# A minibinder against Dyadobacter plastocyanin

The surface this binder covers is made mostly of loops, where exposed hydrophobic side chains lie among arginines and aspartates. It belongs to plastocyanin from an unclassified Dyadobacter, and the sequence shown may be a single domain of that protein. The binder has 75 residues and three helices. Every structure and every effect on binding described here is a computed prediction, with no measurement behind it.

Target sequence: MNWPLRISLTIILLTADRNASHLIGYQNNPNTSSFVANHVVEVRQMAFVPSSITVRKGERVTFINRDIVRHDITEEKKAWQSRPLGTGKSWTFTVMRSADYYCSIHPVMKGKITVK

Starting binder: DNDDIYEAAKEFAEKHFDDNAPYTLETQLKDVIAELEFLAEHIEKAIKKGNTKRVEYLSRKYTAHFEEYKRLVNA

Co-folded model of the target and the binder:
């Protein structure tokens, strides 16, 4: 049995449990087949997974820390930066331009977002 | 199998990291030391159980965190 299905359910429930009113309070957009967290990047095994994604301008990316140590997500020129994320925490932001990013705690960890 | 260490790490992070604390050199050092201690505890447990895959897994993270500790001490 594939473990990602169980993990995905757990994340949705936890997010819905505490952040559901905040996510619901943002915008109910019935014309969109995908909602806010359409692009998920897991932070695990000292890596961003996937390490490269392509999105449209204005779409969102959610980083989820699936590692047992803290990580952050830092744009290479520091145009944006998450707080350090503890195990199980997530961070979501709206992508307006292509970016190269890394973990400032573990600088060998690199990722890329391309806006098409 | 790694679900138990992941859940322990979630609980550890919730108890030991303050999302609102300033990210100063002092705070960064305290946090890295706390993570090294957490990793060392679980490495010892994995050694006692003969779980060599977990020992390797945790040791890689310990090494990476020890490099961060060295960078912070030399800052």
């Amino acid at each position: 049995m594939n473990w990602p299905l169980r993990i995905s359910l757990t994340i949705i429930l936890l997010t819905a449990d505490r952040n559901a009113s905040h996510l619901i309070g943002y915008q109910n957009n019935p014309n969109t087949s995908s909602f806010v967290a359409n692009h998920v990047v897991e932070v695990r095994q000292m890596a961003f997974v996937p390490s490269s994604i392509t999105v449209r301008k204005g779409e969102r990316v959610t980083f989820i820390n699936r590692d047992i140590v803290r990580h952050d997500i830092t744009e290479e020129k520091k145009a944006w930066q998450s707080r350090p994320l503890g195990t199980g925490k997530s961070w979501t932001f709206t992508v307006m331009r292509s970016a190269d990013y890394y973990c400032s705690i573990h600088p060998v960890m690199k990722g890329k977002i391309t806006v098409k | 199998d790694n679900d138990d260490i992941y859940e322990a790490a979630k609980e550890f992070a919730e108890k030991h990291f303050d999302d609102n604390a300033p990210y100063t050199l002092e705070t960064q050092l305290k946090d890295v030391i706390a993570e090294l201690e957490f990793l060392a505890e679980h490495i010892e447990k994995a050694i006692k159980k003969g779980n060599t895959k977990r020992v390797e897994y945790l040791s890689r993270k310990y090494t990476a965190h020890f490099e961060e500790y060295k960078r912070l001490v030399n800052a």

In the starting model, binder helix 1 lies against target R66, I68 and T87, and the following loop reaches target R70, R83 and P84. Helix 2 meets target V69 and R70, while helix 3 runs from target D67 to P107. Each variant is made from the best design so far and compared with it. Mutations always refer to the binder.

## Helix 1 and the loop after it

When it comes to D18T, predicted binding stays about where it was. The loop aspartate only grazes target R83, and the threonine has no lasting contact, so this negative charge appears to contribute little. D18 stays.

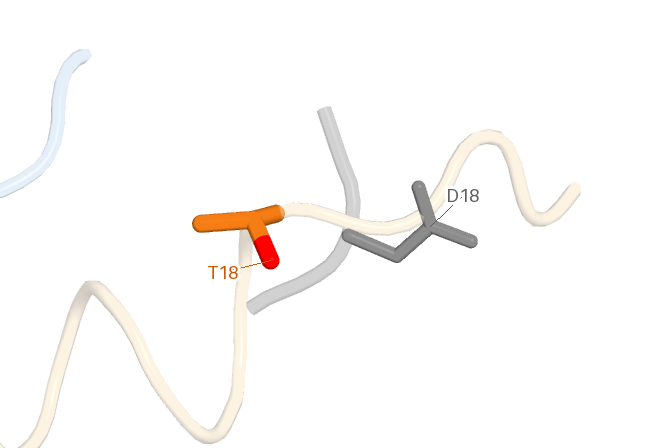
D18T, with no target residue near enough to draw; close-ups show the old side chain in gray, the new one in orange and target residues in blue. Each close-up shows one of several predicted models, with close polar atoms joined by dashes; the text counts only contacts that most of the models share.

Predicted affinity following Y6N turns out lower. Y6, on helix 1, rests against target R66 and T87, whereas the asparagine variant has no reliable placement on the target. A small polar amide probably cannot replace the broad face of a ring, and Y6 is retained.

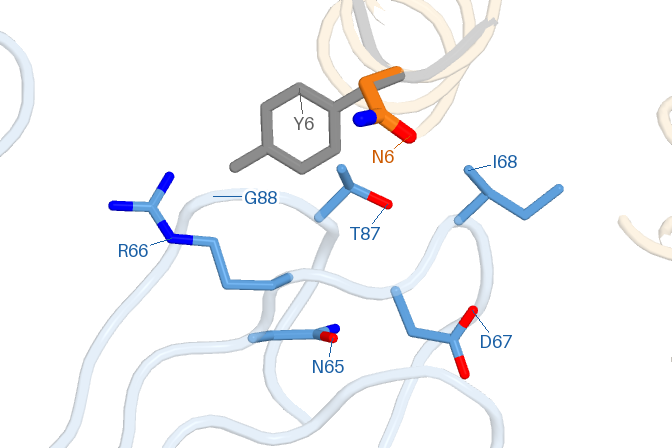
Y6N overlaid on the earlier pose, near target R66, I68 and T87.

What Y6V/E14R is predicted to do to binding is weaken it. The ring against target R66 and T87 gives way to a short branched side chain, and the charge reverses at helix 1 position 14, which had no stable contact. The binder's position becomes uncertain. Losing the ring would fit the Y6N result, but the arginine may also contribute. Neither mutation is kept.

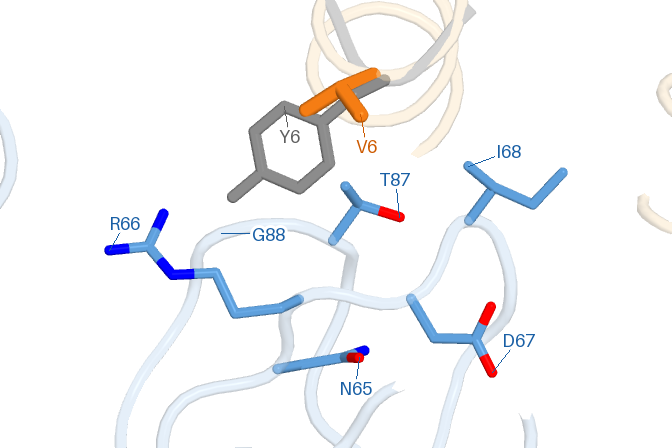
Y6V overlaid on the earlier pose, near target R66, I68 and T87.

The Y23Q variant is predicted to bind much less tightly than the best design so far. The loop residue Y23 lies against target P84, and with glutamine no dependable pose emerges. Aromatic rings stack well on proline, an interaction that a flexible amide would likely reproduce poorly. The tyrosine stays.

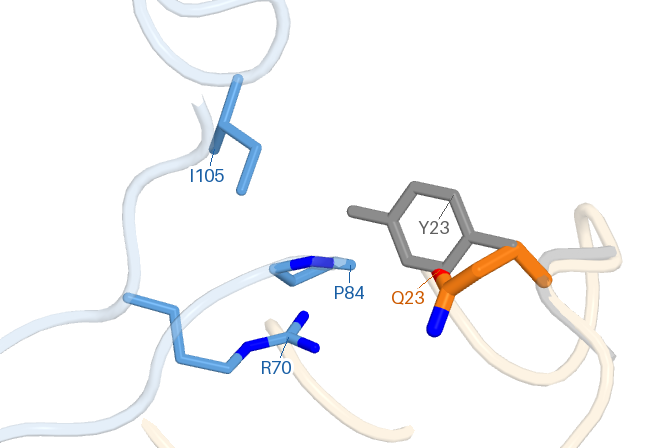
Y23Q overlaid on the earlier pose, near target R70, P84 and I105.

If E14Q is made, predicted binding is essentially untouched. Neither side chain holds a contact with the target, which suggests that the negative charge is dispensable. Binder R71 picks up a hydrogen bond to the backbone of target S104, without evident benefit, and the mutation is left behind.

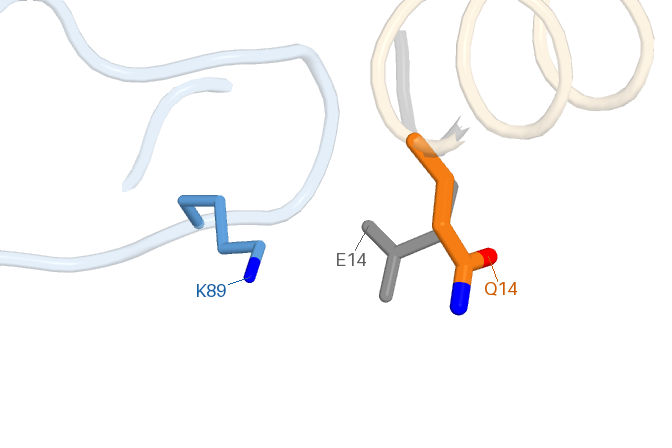
E14Q, shown with target K89.

Comparing N20F/Y23F with the best design so far, the predicted advantage lies heavily with the existing design. In the loop, N20 brushes target R83 and Y23 covers target P84, but the double mutant cannot be placed with confidence. The cause could be the missing hydroxyl at 23, the bulky ring at 20, or both. The pair is dropped.

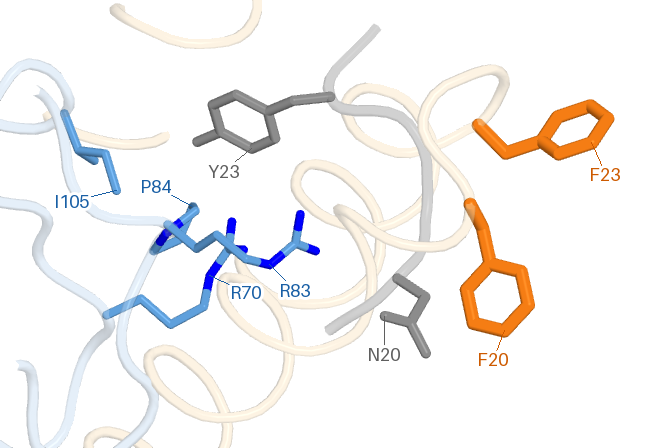
N20F/Y23F overlaid on the earlier pose, near target R70, R83, P84 and I105.

## Helices 2 and 3

Now, when it comes to K70E, predicted binding gets much better. This helix 3 position has no lasting contact as either lysine or glutamate, so the effect seems indirect. Binder Y6 gains packing on target I68, binder Y23 on target R83, and binder K61 on target V69. Meanwhile binder K10 leaves target T87, and binder D31 loses its packing and salt bridge with target R70.

A more negative binder may suit this arginine-rich surface, or the mutation may settle the helices differently, but the contacts do not establish a cause. K70E is carried forward.

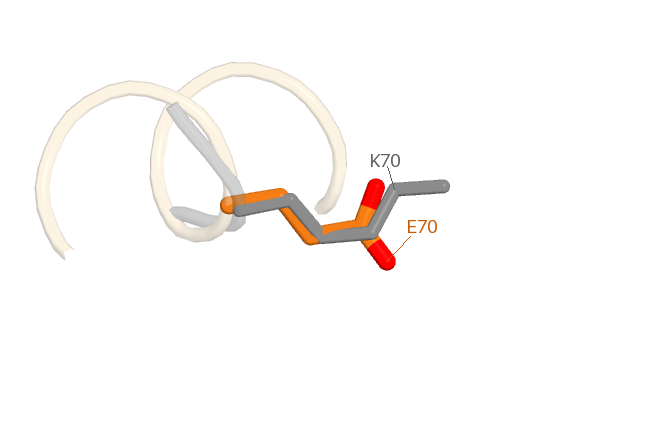
K70E, with the old binder overlaid on the new pose and no target residue near enough to draw.

Modelled affinity following T63I/H65S turns out higher. Position 63 on helix 3 makes no regular contact before or after. Nearby H65 packs against target V69, R70, I105 and H106 and hydrogen-bonds to that histidine, while the serine only skims V69.

Elsewhere, binder Y23 gains a hydrogen bond to target D72, and binder K10 and D31 return to target T87 and R70. Packing is lost between binder Y6 and target I68, binder Y23 and target R83, and binder E35 and target R70. The smaller serine may let the binder seat better, or isoleucine may stabilize its fold. Their effects cannot be separated, and both are kept.

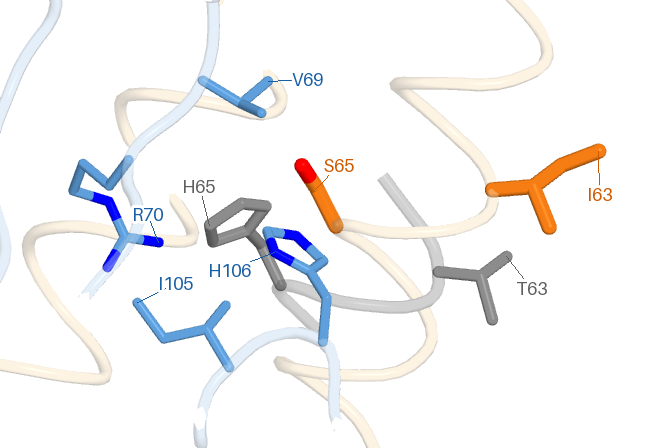
T63I/H65S, shown with target V69, R70, I105 and H106.

What E35D does to binding, in the prediction, is weaken it. E35, on helix 2, packs on target V69 and holds target R70 through a salt bridge and a hydrogen bond to its backbone. Aspartate keeps all of these and adds packing on R70, while binder F38 and L39 reach target I68 and V69. The contacts therefore do not explain the decline, although the shorter side chain might draw the helix into a less favorable position. E35 stays.

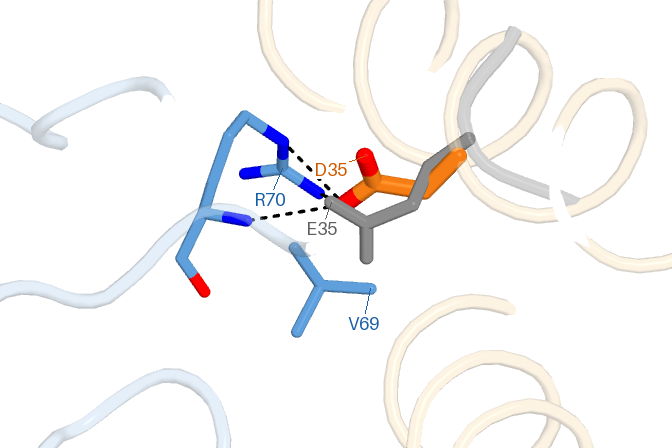
E35D near target V69 and R70, with the old binder overlaid on the new pose.

## Near the target's arginines

The Y6F variant is expected to bind about as well as the best design so far. Phenylalanine rests on target R66 and T87 just as tyrosine does. Together with the asparagine and valine variants, this suggests that the ring matters here and the hydroxyl is optional. The design keeps Y6.

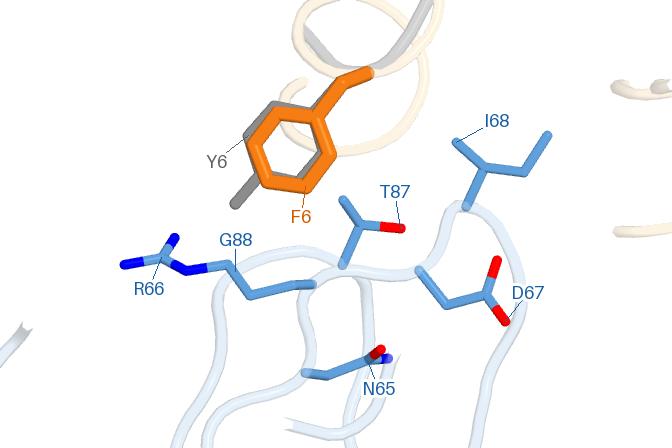
Y6F near target R66, I68 and T87, with the old binder overlaid on the new pose.

With E68Q, binding would probably be much the same. On helix 3, E68 forms a salt bridge with target R70 and packs on target I105. Glutamine has similar reach, preserves the packing and hydrogen-bonds to the arginine, so a neutral polar partner seems sufficient. The mutation is not adopted.

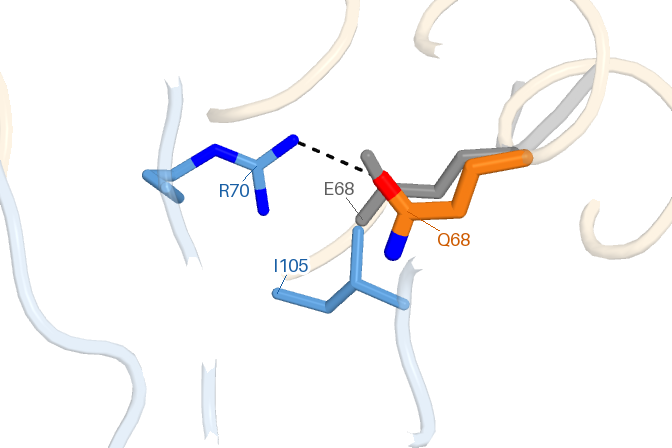
E68Q, shown with target R70 and I105.

Between N2D and the best design so far, predicted binding is a tie. Neither residue at this N-terminal position engages the target consistently. Adding negative charge is apparently not helpful everywhere, and N2 remains.

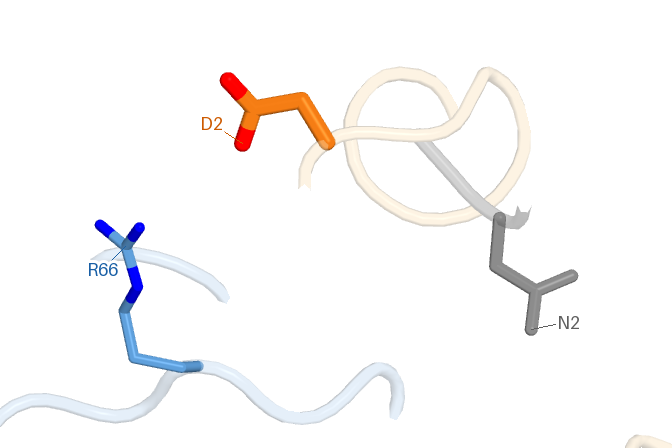
N2D near target R66, with the old binder overlaid on the new pose.

## Around target I68, V69 and I105

When it comes to K61Y, predicted binding gets better. The helix 3 lysine makes a salt bridge with target D67 and packs on target I68. Tyrosine spreads across target M46, D67, I68 and V69 and hydrogen-bonds to D67. It plausibly suits this patch because its ring covers exposed hydrophobic side chains while it still offers the aspartate a polar partner. K61Y joins the design.

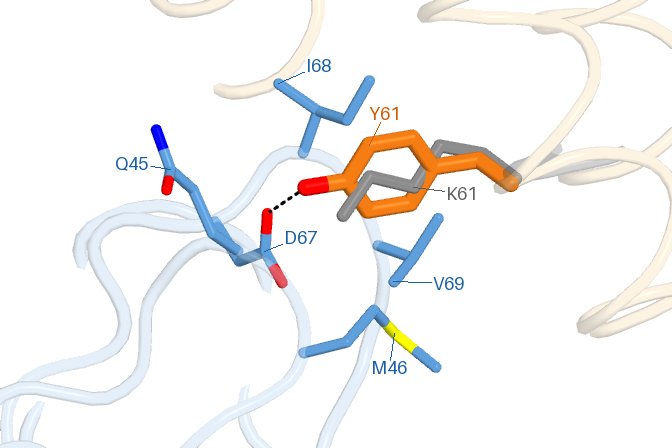
K61Y, shown with target Q45, M46, D67, I68 and V69.

Computed affinity following V32Y turns out lower. The helix 2 valine hardly reaches target R70, whereas tyrosine packs on target I105. Binder E35 and L39 gain packing on target R70 and V69, and binder S65 hydrogen-bonds to target H106.

However, binder Y23 loses its hydrogen bond to target D72, binder E68 its salt bridge with target R70, and binder R71 its hydrogen bond to the backbone of target I105. The large ring seems to win its contact by displacing polar interactions that are worth more together. V32 stays.

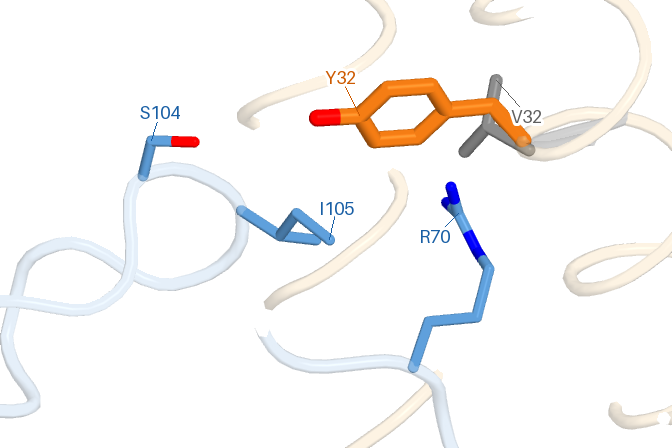
V32Y near target R70, S104 and I105, with the old binder overlaid on the new pose.

What L58A is expected to do to binding is leave it as is. This helix 3 leucine makes only a glancing contact with target I68, and alanine loses it. Other binder residues already cover I68, which may be why the loss goes unnoticed. The mutation is not carried forward.

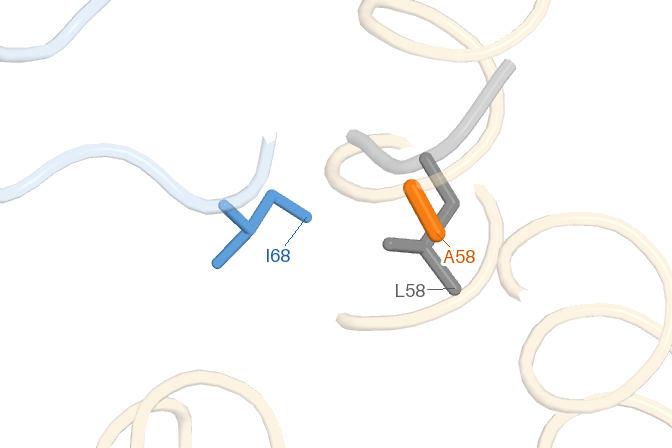
L58A, shown with target I68.

The E35I/S65F variant is predicted to bind far less tightly than the best design so far, and it has no trustworthy pose. Isoleucine cannot make the side-chain hydrogen bond and salt bridge that E35 forms with target R70. Phenylalanine adds bulk where S65 just reaches target V69. Lost polar contacts, crowding or both could be responsible, and neither mutation is kept.

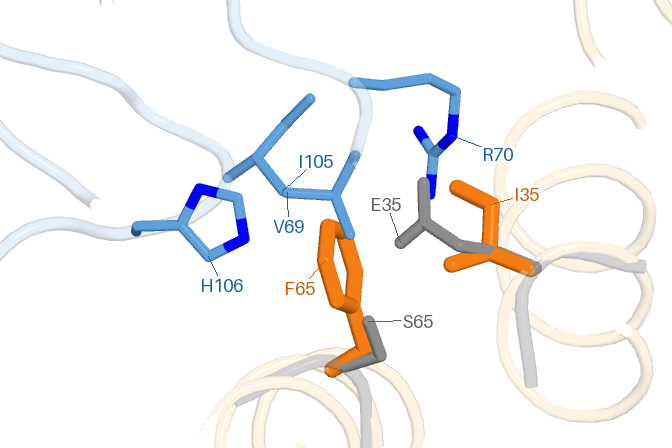
E35I/S65F overlaid on the earlier pose, near target V69, R70, I105 and H106.

## The resulting interface

The best design overall carries K61Y/T63I/H65S/K70E. It is predicted to bind far better than the starting binder, and its interface is modelled with confidence.

Final binder: DNDDIYEAAKEFAEKHFDDNAPYTLETQLKDVIAELEFLAEHIEKAIKKGNTKRVEYLSRYYIASFEEYERLVNA

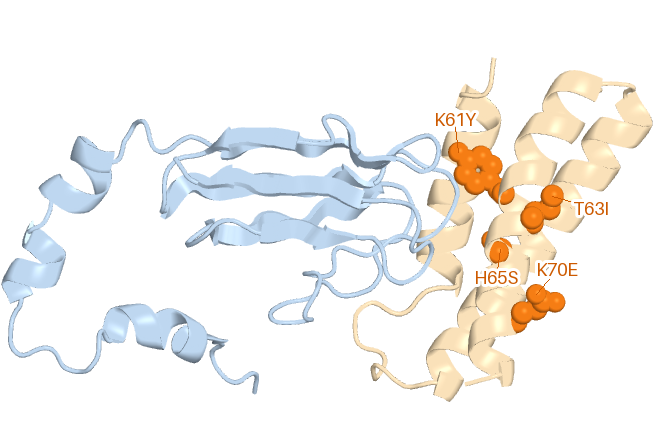
The whole final complex, with the target in pale blue, the binder in pale orange and the side chains that differ from the start as orange spheres.

## What this surface asks of a binder

The predictions favor aromatic side chains at three binder positions. Position 6 takes tyrosine or phenylalanine against target R66 and T87. Tyrosine at 23 covers target P84 and hydrogen-bonds to target D72. Tyrosine at 61 spans target M46, I68 and V69 while bonding to target D67. Binder I5, A9 and Y57 complete the cover over target I68.

Around target R70, the models favor long polar side chains: glutamate at binder position 35, and glutamate or glutamine at 68. At the edges, the backbone of binder D19 and A21 bonds to target R83, D19 pairs with target K89, and binder R71 meets the backbone of target I105 and packs on target P107. Serine at 65 is favored as a pair with isoleucine at 63, and glutamate is strongly preferred to lysine at 70 despite making no steady contact.

The predictions argue against losing the ring at 6, putting glutamine at 23, shortening E35 or placing a bulky tyrosine at 32. They also disfavor the combinations N20F/Y23F and E35I/S65F. Additional contacts alone are a poor guide on this surface, where a gain at one position can disturb the polar interactions at several others.